Mutating a nanobody against an AraC-type DNA-binding protein

A lone tyrosine, set in a helix near the start of the chain, was the only aromatic residue at the target site, among isoleucines and a mix of polar and charged neighbours. The target was an AraC-type DNA-binding protein from Bacillota, possibly just one domain of it, and the binder was a 125-residue nanobody. All structures and outcomes here were computed, and none was checked by experiment.

Target sequence: MNEYTYRQLAIARDILLSNLENSPSLLELSRAISINDCTLKKGFKALYGNTVYGFIREQRLEKAYKLLVVNNCSVTQSAHAVGYNNLSHFARSFREKFGVSPGTLVSH

Starting nanobody: DVQLVESGGGSVQAGGSLRLSCAASGKTSSLSVMGWFRQAPGKEREGVAAGLVGWNVSYYADSVKGRFTVSLDNAENTVYLQMNSLKPEDTALYYCAAGRQLTEDFLEPKDYDYWGQGTQVTVSS

Backbone model:
């Protein structure tokens, strides 16, 4: 991987981390960092060990966990804050990653 | 081309706040990054903060983290620098800068294509 591609992929990661609620499409991301779609997909997985979508999903769920546990946010607040519009989809994805539903982590 | 006009500078006591604005005009659709730099007398120009145009991504010098916030209004082609908890060491001429390409270091002056004339910030003890 050349130095230019490495740097542009690092910018792509920064964009994703700072825009979890409203994540860019692959096309938007490739245009923003001036590398083609193929290079973005292959390079991102090679450098970060996950697809772009997989990285977004993992980071959203990690942030949602912190919102529920540390910040005492509701399930709805946490899901919306990380870009889930469908609470059932959020709950399923969350349980797949953490082994418990998000409702079990909410304090009374 | 692109013209940058800073405003909002002034004098303030230590602990105070100022908000700088930089309006970009001209061929602004080509801009990818906008940032703030400062130069105190006898010192080299140093990067303060930068933001990626169209994205919620910001970079800060260590000396201003937690005190300064850069934000961009893409609709108005304007970048802002909110400066809180100002210190006498922040006294400098503050420059707005813009770049067409995302390159190595967003706080590095050589990577920016366009520069404003600067606005003075003076912080008294």

Positions are counted sequentially along each chain, not by an antibody scheme. Each round mutated the best design so far, called the parent. The starting nanobody could not be placed reliably on the target.

Round 1. The variant with N to T at position 56 in CDR2 and E to D at position 104 in CDR3 was predicted to lower affinity. One mutation added a branch near the backbone, and the other shortened an acidic side chain. Neither parent nor variant had a dependable pose, so contacts could not explain the loss. The parent stayed.

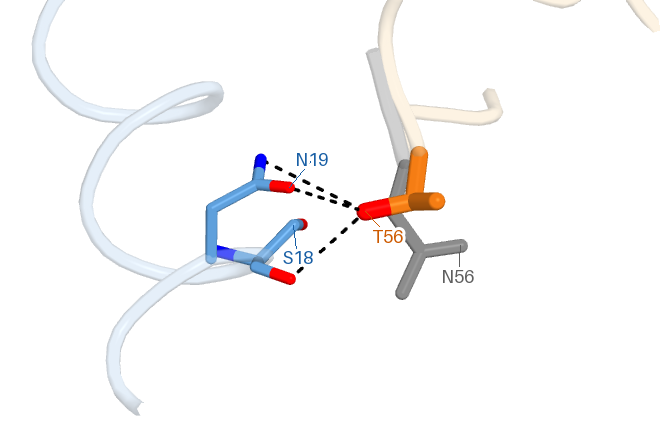
N to T at binder position 56 near target S18 and N19, with the old side chain gray, the new one orange and target residues blue. These views use one predicted model apiece and draw its polar contacts as dashes; the text goes by what most predictions agree on, which may be fewer bonds.

Round 2. Substituting Y to F at position 59 in CDR2 reduced predicted affinity and was dropped. The mutation kept the ring and removed only its hydroxyl. That suggested a use for the hydroxyl, although the placement was too uncertain to identify a partner.

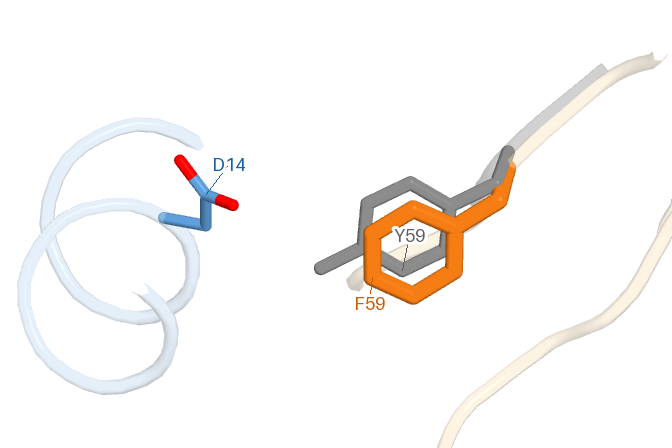
Y to F at binder position 59, with target D14.

Round 3. With N to S at position 56 and Y to D at position 59, modelled binding deteriorated versus the parent. Both CDR2 side chains shrank, and an acid replaced an aromatic ring. No reliable interface emerged to show which mattered, and the pair was discarded.

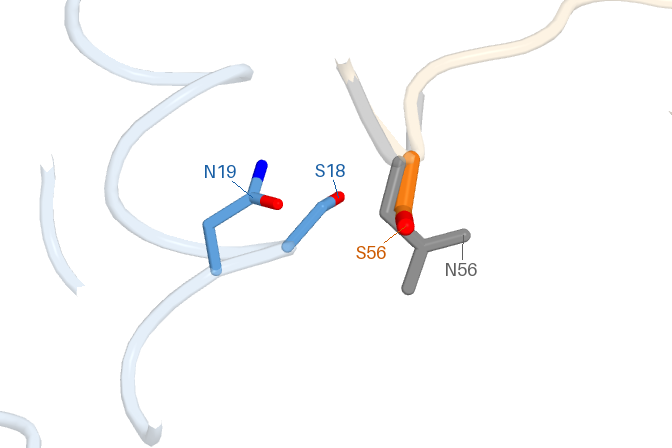
N to S at binder position 56, with target S18 and N19.

Round 4. The variant carrying L to K at position 52 and V to T at position 57 was computed to be affinity-lowering. Two hydrophobic CDR2 residues became charged and polar, respectively. Losing nonpolar surface may have hurt, but there were no trustworthy contacts to confirm it. The parent was kept.

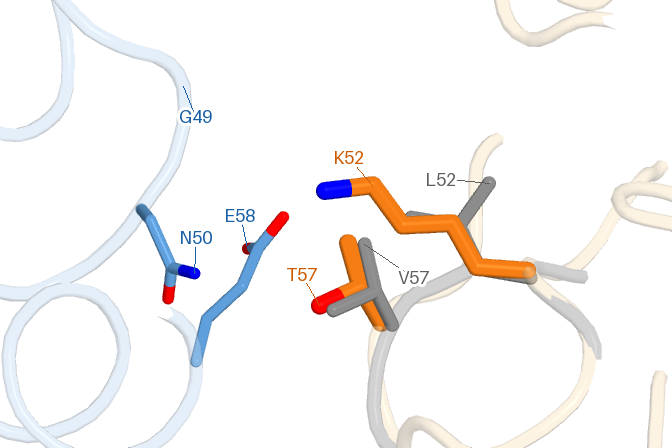
L to K at binder position 52 and V to T at 57, with the old binder laid onto the new pose near target G49, N50 and E58.

Round 5. The mutation F to L at position 106 in CDR3 was about neutral for predicted affinity. With the pose still unsettled, this showed only that a smaller hydrophobic residue could stand in for the ring at little apparent cost. F106 stayed.

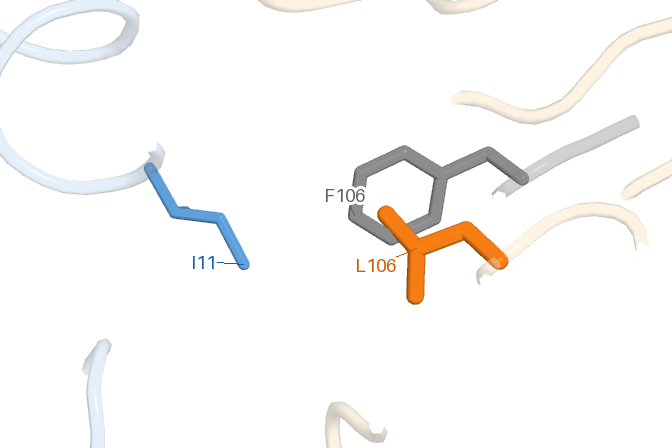
F to L at binder position 106, with target I11.

Round 6. After W to Q at position 55 and L to P at position 102, predicted binding fell below the parent's. CDR2 lost a large aromatic surface, while proline constrained CDR3 and removed a backbone NH. Either could have been costly, and the uncertain pose did not separate them. Neither was kept.

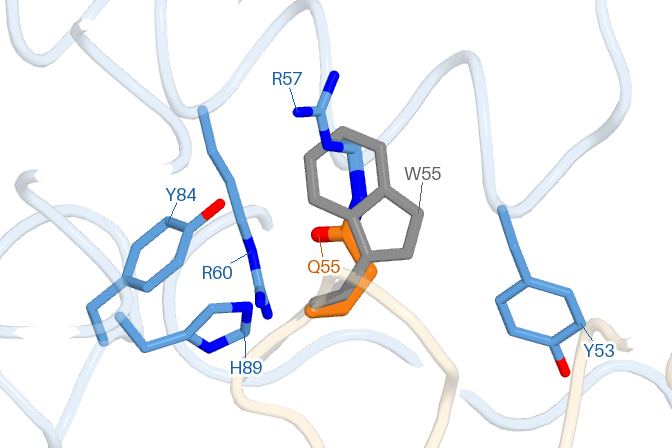
W to Q at binder position 55, with the old binder laid onto the new pose near target Y53, R57, R60, Y84 and H89.

Round 7. The variant combining N to S at position 56 with Y to R at position 59 was predicted to weaken binding and was set aside. Alongside S56, a positive charge at 59 had now fared poorly, as had a negative one. The shared serine and the lack of a firm pose left the cause open.

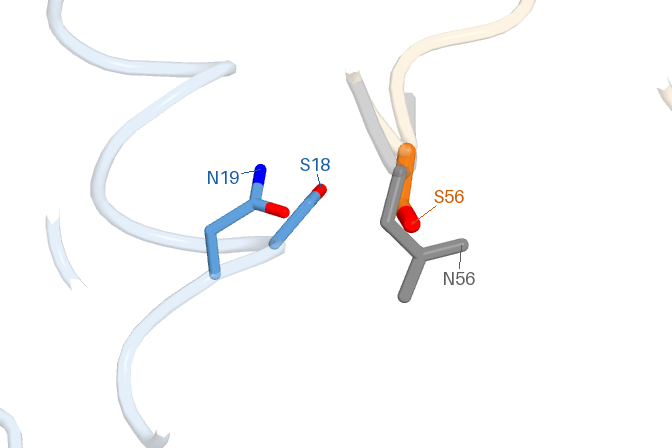
N to S at binder position 56, near target S18 and N19.

Round 8. Substituting Y to F at position 59 and T to N at position 103 reduced computed affinity, again without a dependable interface. F59 had already been unfavorable alone, so this said little about N103 in CDR3 except that it offered no rescue. The parent remained.

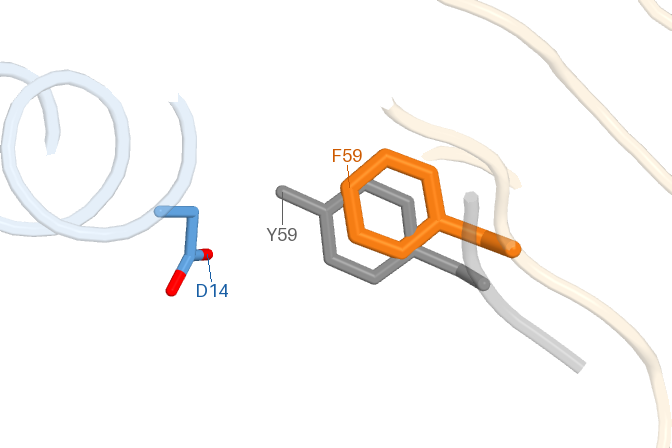
Y to F at binder position 59, near target D14.

Round 9. With L to I at position 52 and Y to V at position 59, expected binding declined. The first mutation only moved a branch, whereas the second removed both ring and hydroxyl. Losing the tyrosine again was a plausible cause, though no reliable contacts supported it. Both were dropped.

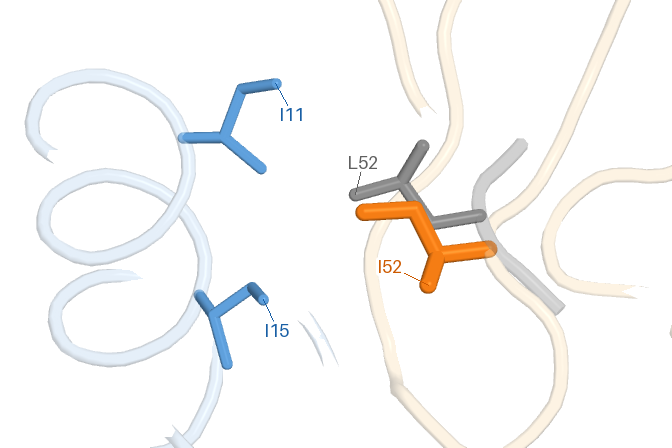
L to I at binder position 52, with target I11 and I15.

Round 10. The variant with W to Y at position 55 and E to Q at position 104 roughly preserved predicted affinity. It kept an aromatic ring in CDR2 and neutralized an acid in CDR3. The pose stayed ambiguous, and opposing effects could have cancelled. The parent was retained.

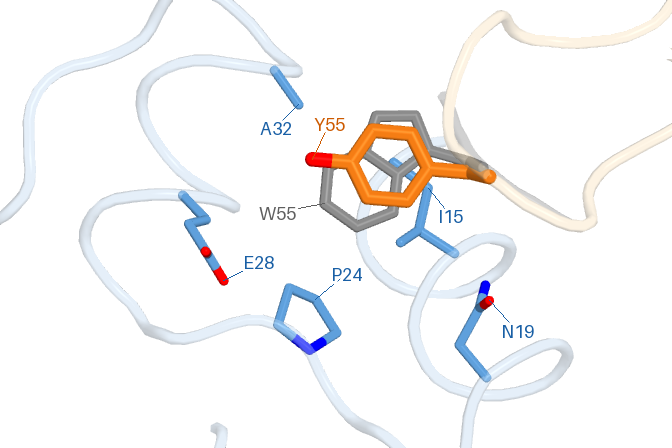
W to Y at binder position 55, with target I15, N19, P24, E28 and A32.

Round 11. Substituting E to S at position 108 and P to V at position 109 made little difference to modelled affinity. Removing a charge and a rigid proline from this stretch of CDR3 did not settle the nanobody onto the target, and the pair was not adopted.

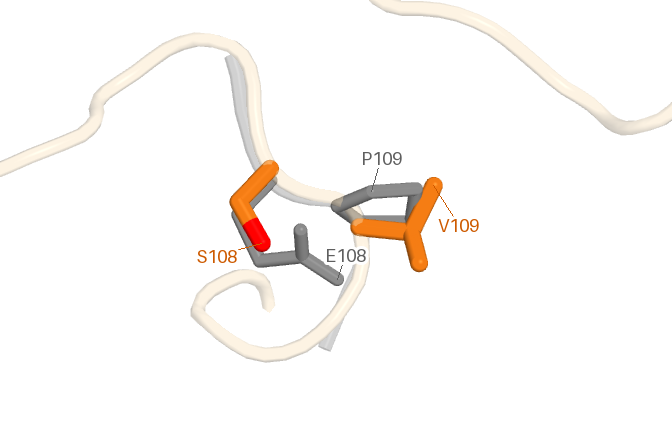
E to S at binder position 108 and P to V at 109, with no target residue close enough to draw.

Round 12. With L to D at position 52, predicted binding deteriorated and the parent stayed. This single mutation showed that a short acid suited the position less well than leucine. A need for hydrophobic surface was a reasonable inference, though the pose remained unreliable.

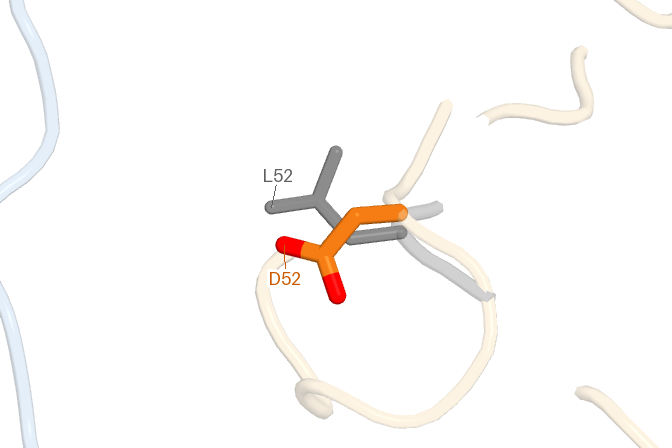
L to D at binder position 52, with the old binder laid onto the new pose and no target residue close enough to draw.

Round 13. The variant carrying L to Y at position 52 and Y to N at position 59 was computed to be roughly affinity-preserving. Unlike the parent, it had readable contacts: binder Y52 lay against target I11 and I15, while binder N59 found no consistent partner. A ring on the two isoleucines may have offset the loss of Y59. The parent was unchanged.

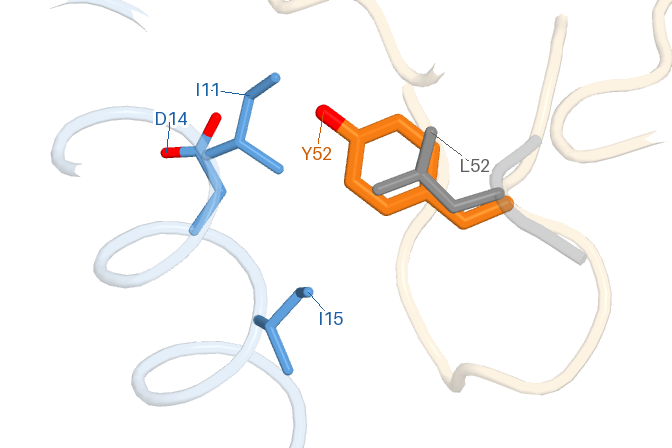
L to Y at binder position 52, with target I11, D14 and I15.

Round 14. Substituting Q to R at position 101 and T to L at position 103 enhanced predicted affinity, and this variant became the parent. Where no pose had been dependable, binder L103 now rested against target Y4 and made a backbone hydrogen bond to target R7. Binder R101 had no stable contact. Leucine offers an aromatic ring more nonpolar surface than threonine does, which may have helped, but neither mutation was tested alone.

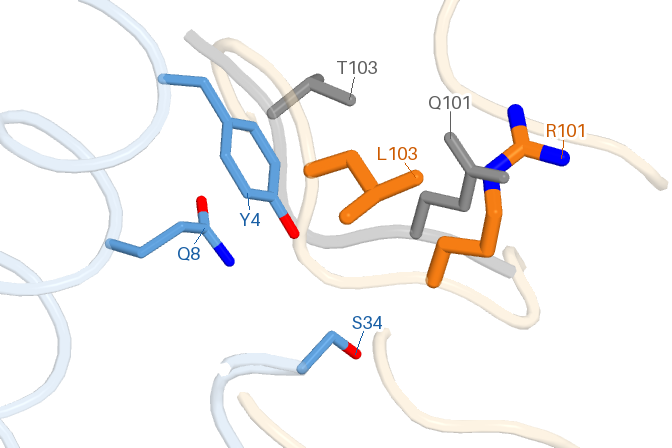
Q to R at binder position 101 and T to L at 103, with target Y4, Q8 and S34.

Round 15. With L to G at position 52 and Y to F at position 59, modelled binding deteriorated sharply. In the parent, binder L52 packed against target I15 and binder Y59 hydrogen-bonded to target D14. The mutations removed both the leucine side chain and the hydroxyl, and the pose became unreliable. That bond offered a likely reason for the loss in round 2, though here the blame could not be divided. The parent stayed.

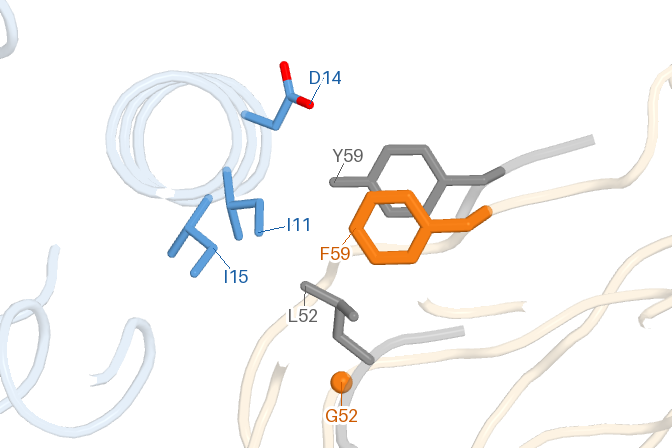
L to G at binder position 52 and Y to F at 59, with target I11, D14 and I15.

Round 16. The variant with E to G at position 104 was predicted to be strongly affinity-enhancing and became the parent. Binder E104 had formed a salt bridge with target R7, whereas G104 only grazed target Q8 and I11. Binder L52 also lost its packing against target I15, so the contacts alone did not explain the gain. Glycine's small size and flexibility may have let CDR3 sit more comfortably against the helix. The D and Q tried earlier, in pairs on another parent, would have offered neither advantage.

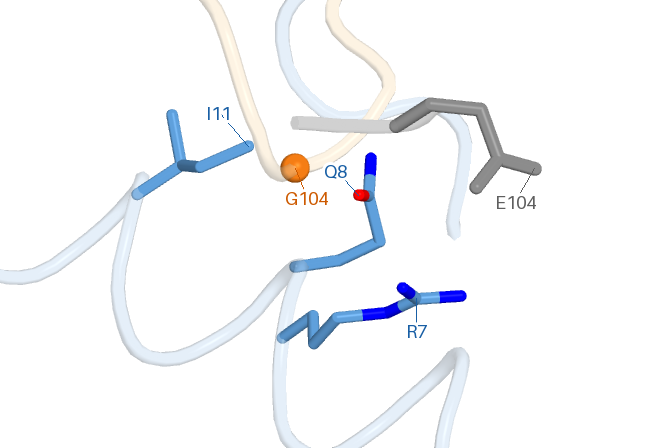
E to G at binder position 104, with target R7, Q8 and I11.

Round 17. Substituting L to F at position 52 and N to S at position 56 reduced predicted affinity. Binder L52 had only brushed target I11 and I15, and F52 packed against both. Binder N56 had skimmed target S18 and N19, and S56 made backbone hydrogen bonds to both, plus another hydrogen bond to N19. These added contacts did not account for the loss. Every variant with a mutation at 56 had fared worse, but always with a second mutation present. The pair was discarded.

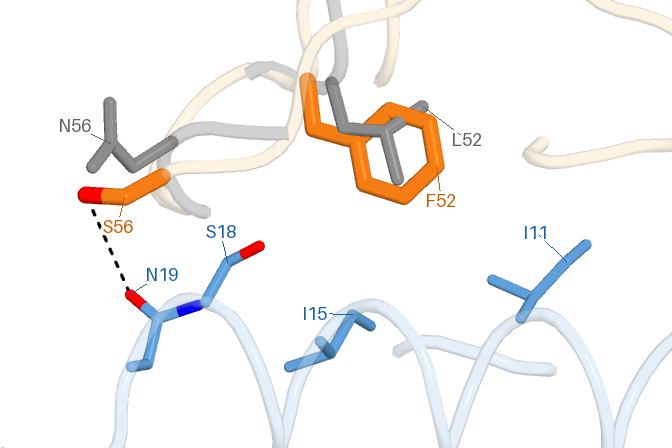
L to F at binder position 52 and N to S at 56, with target I11, I15, S18 and N19.

Round 18. With L to I at position 102 and L to F at position 107, computed binding improved, and both were kept. Binder I102, like the leucine before it, packed against target I11 and made a backbone hydrogen bond to target Q8. Position 107 had no lasting target contact before or after. Elsewhere, binder L52 regained its packing on target I15, and binder G104 gained a backbone hydrogen bond to target Q8. The pair may have adjusted how the loops sat, but neither could take the credit alone.

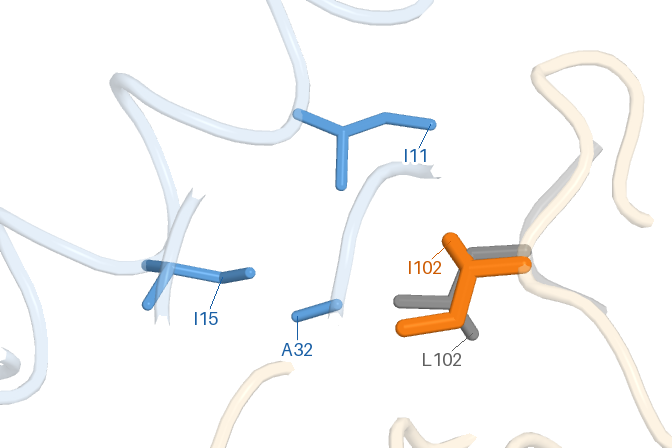
L to I at binder position 102, with target I11, I15 and A32.

The design from round 18 was the best overall, with a confidently modelled interface and far better predicted binding than the start. Its mutations all lay in CDR3, leaving R101, I102, L103, G104 and F107.

Final nanobody: DVQLVESGGGSVQAGGSLRLSCAASGKTSSLSVMGWFRQAPGKEREGVAAGLVGWNVSYYADSVKGRFTVSLDNAENTVYLQMNSLKPEDTALYYCAAGRRILGDFFEPKDYDYWGQGTQVTVSS

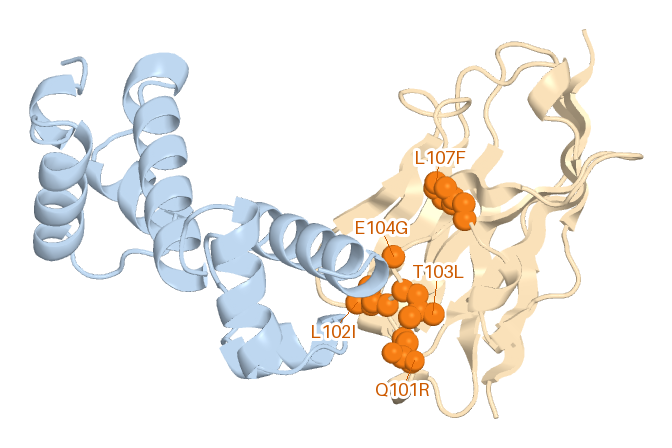
The whole final complex, with the target pale blue, the binder pale orange and side chains that differ from the start as orange spheres.

The predictions favored hydrophobic cover for the target's two helical isoleucines. Binder I102 and F106 packed against target I11, while binder L52, W55 and V57 gathered on target I15. The broad ring of W55 also reached target P24 and A32, and its backbone hydrogen-bonded to target N19.

Polar contacts flanked this patch. Target D14 took a hydrogen bond from binder Y59 and packing from both Y59 and V57. Target Q8 made backbone hydrogen bonds with binder I102 and G104, and target Y4 hydrogen-bonded to binder R101. The earlier contacts of binder L103 were not among those in the final interface.

For this target, the predictions favored leucine at binder position 52, an aromatic at 55, nonpolar side chains at 57, 102 and 106, tyrosine with its hydroxyl at 59, and glycine at 104, with R101 and L103 supported only as a pair. They argued against an acid at 52, phenylalanine at 59 and, less certainly, replacing N56. They also argued against keeping E104 for its salt bridge to target R7, or choosing a mutation merely because it added contacts.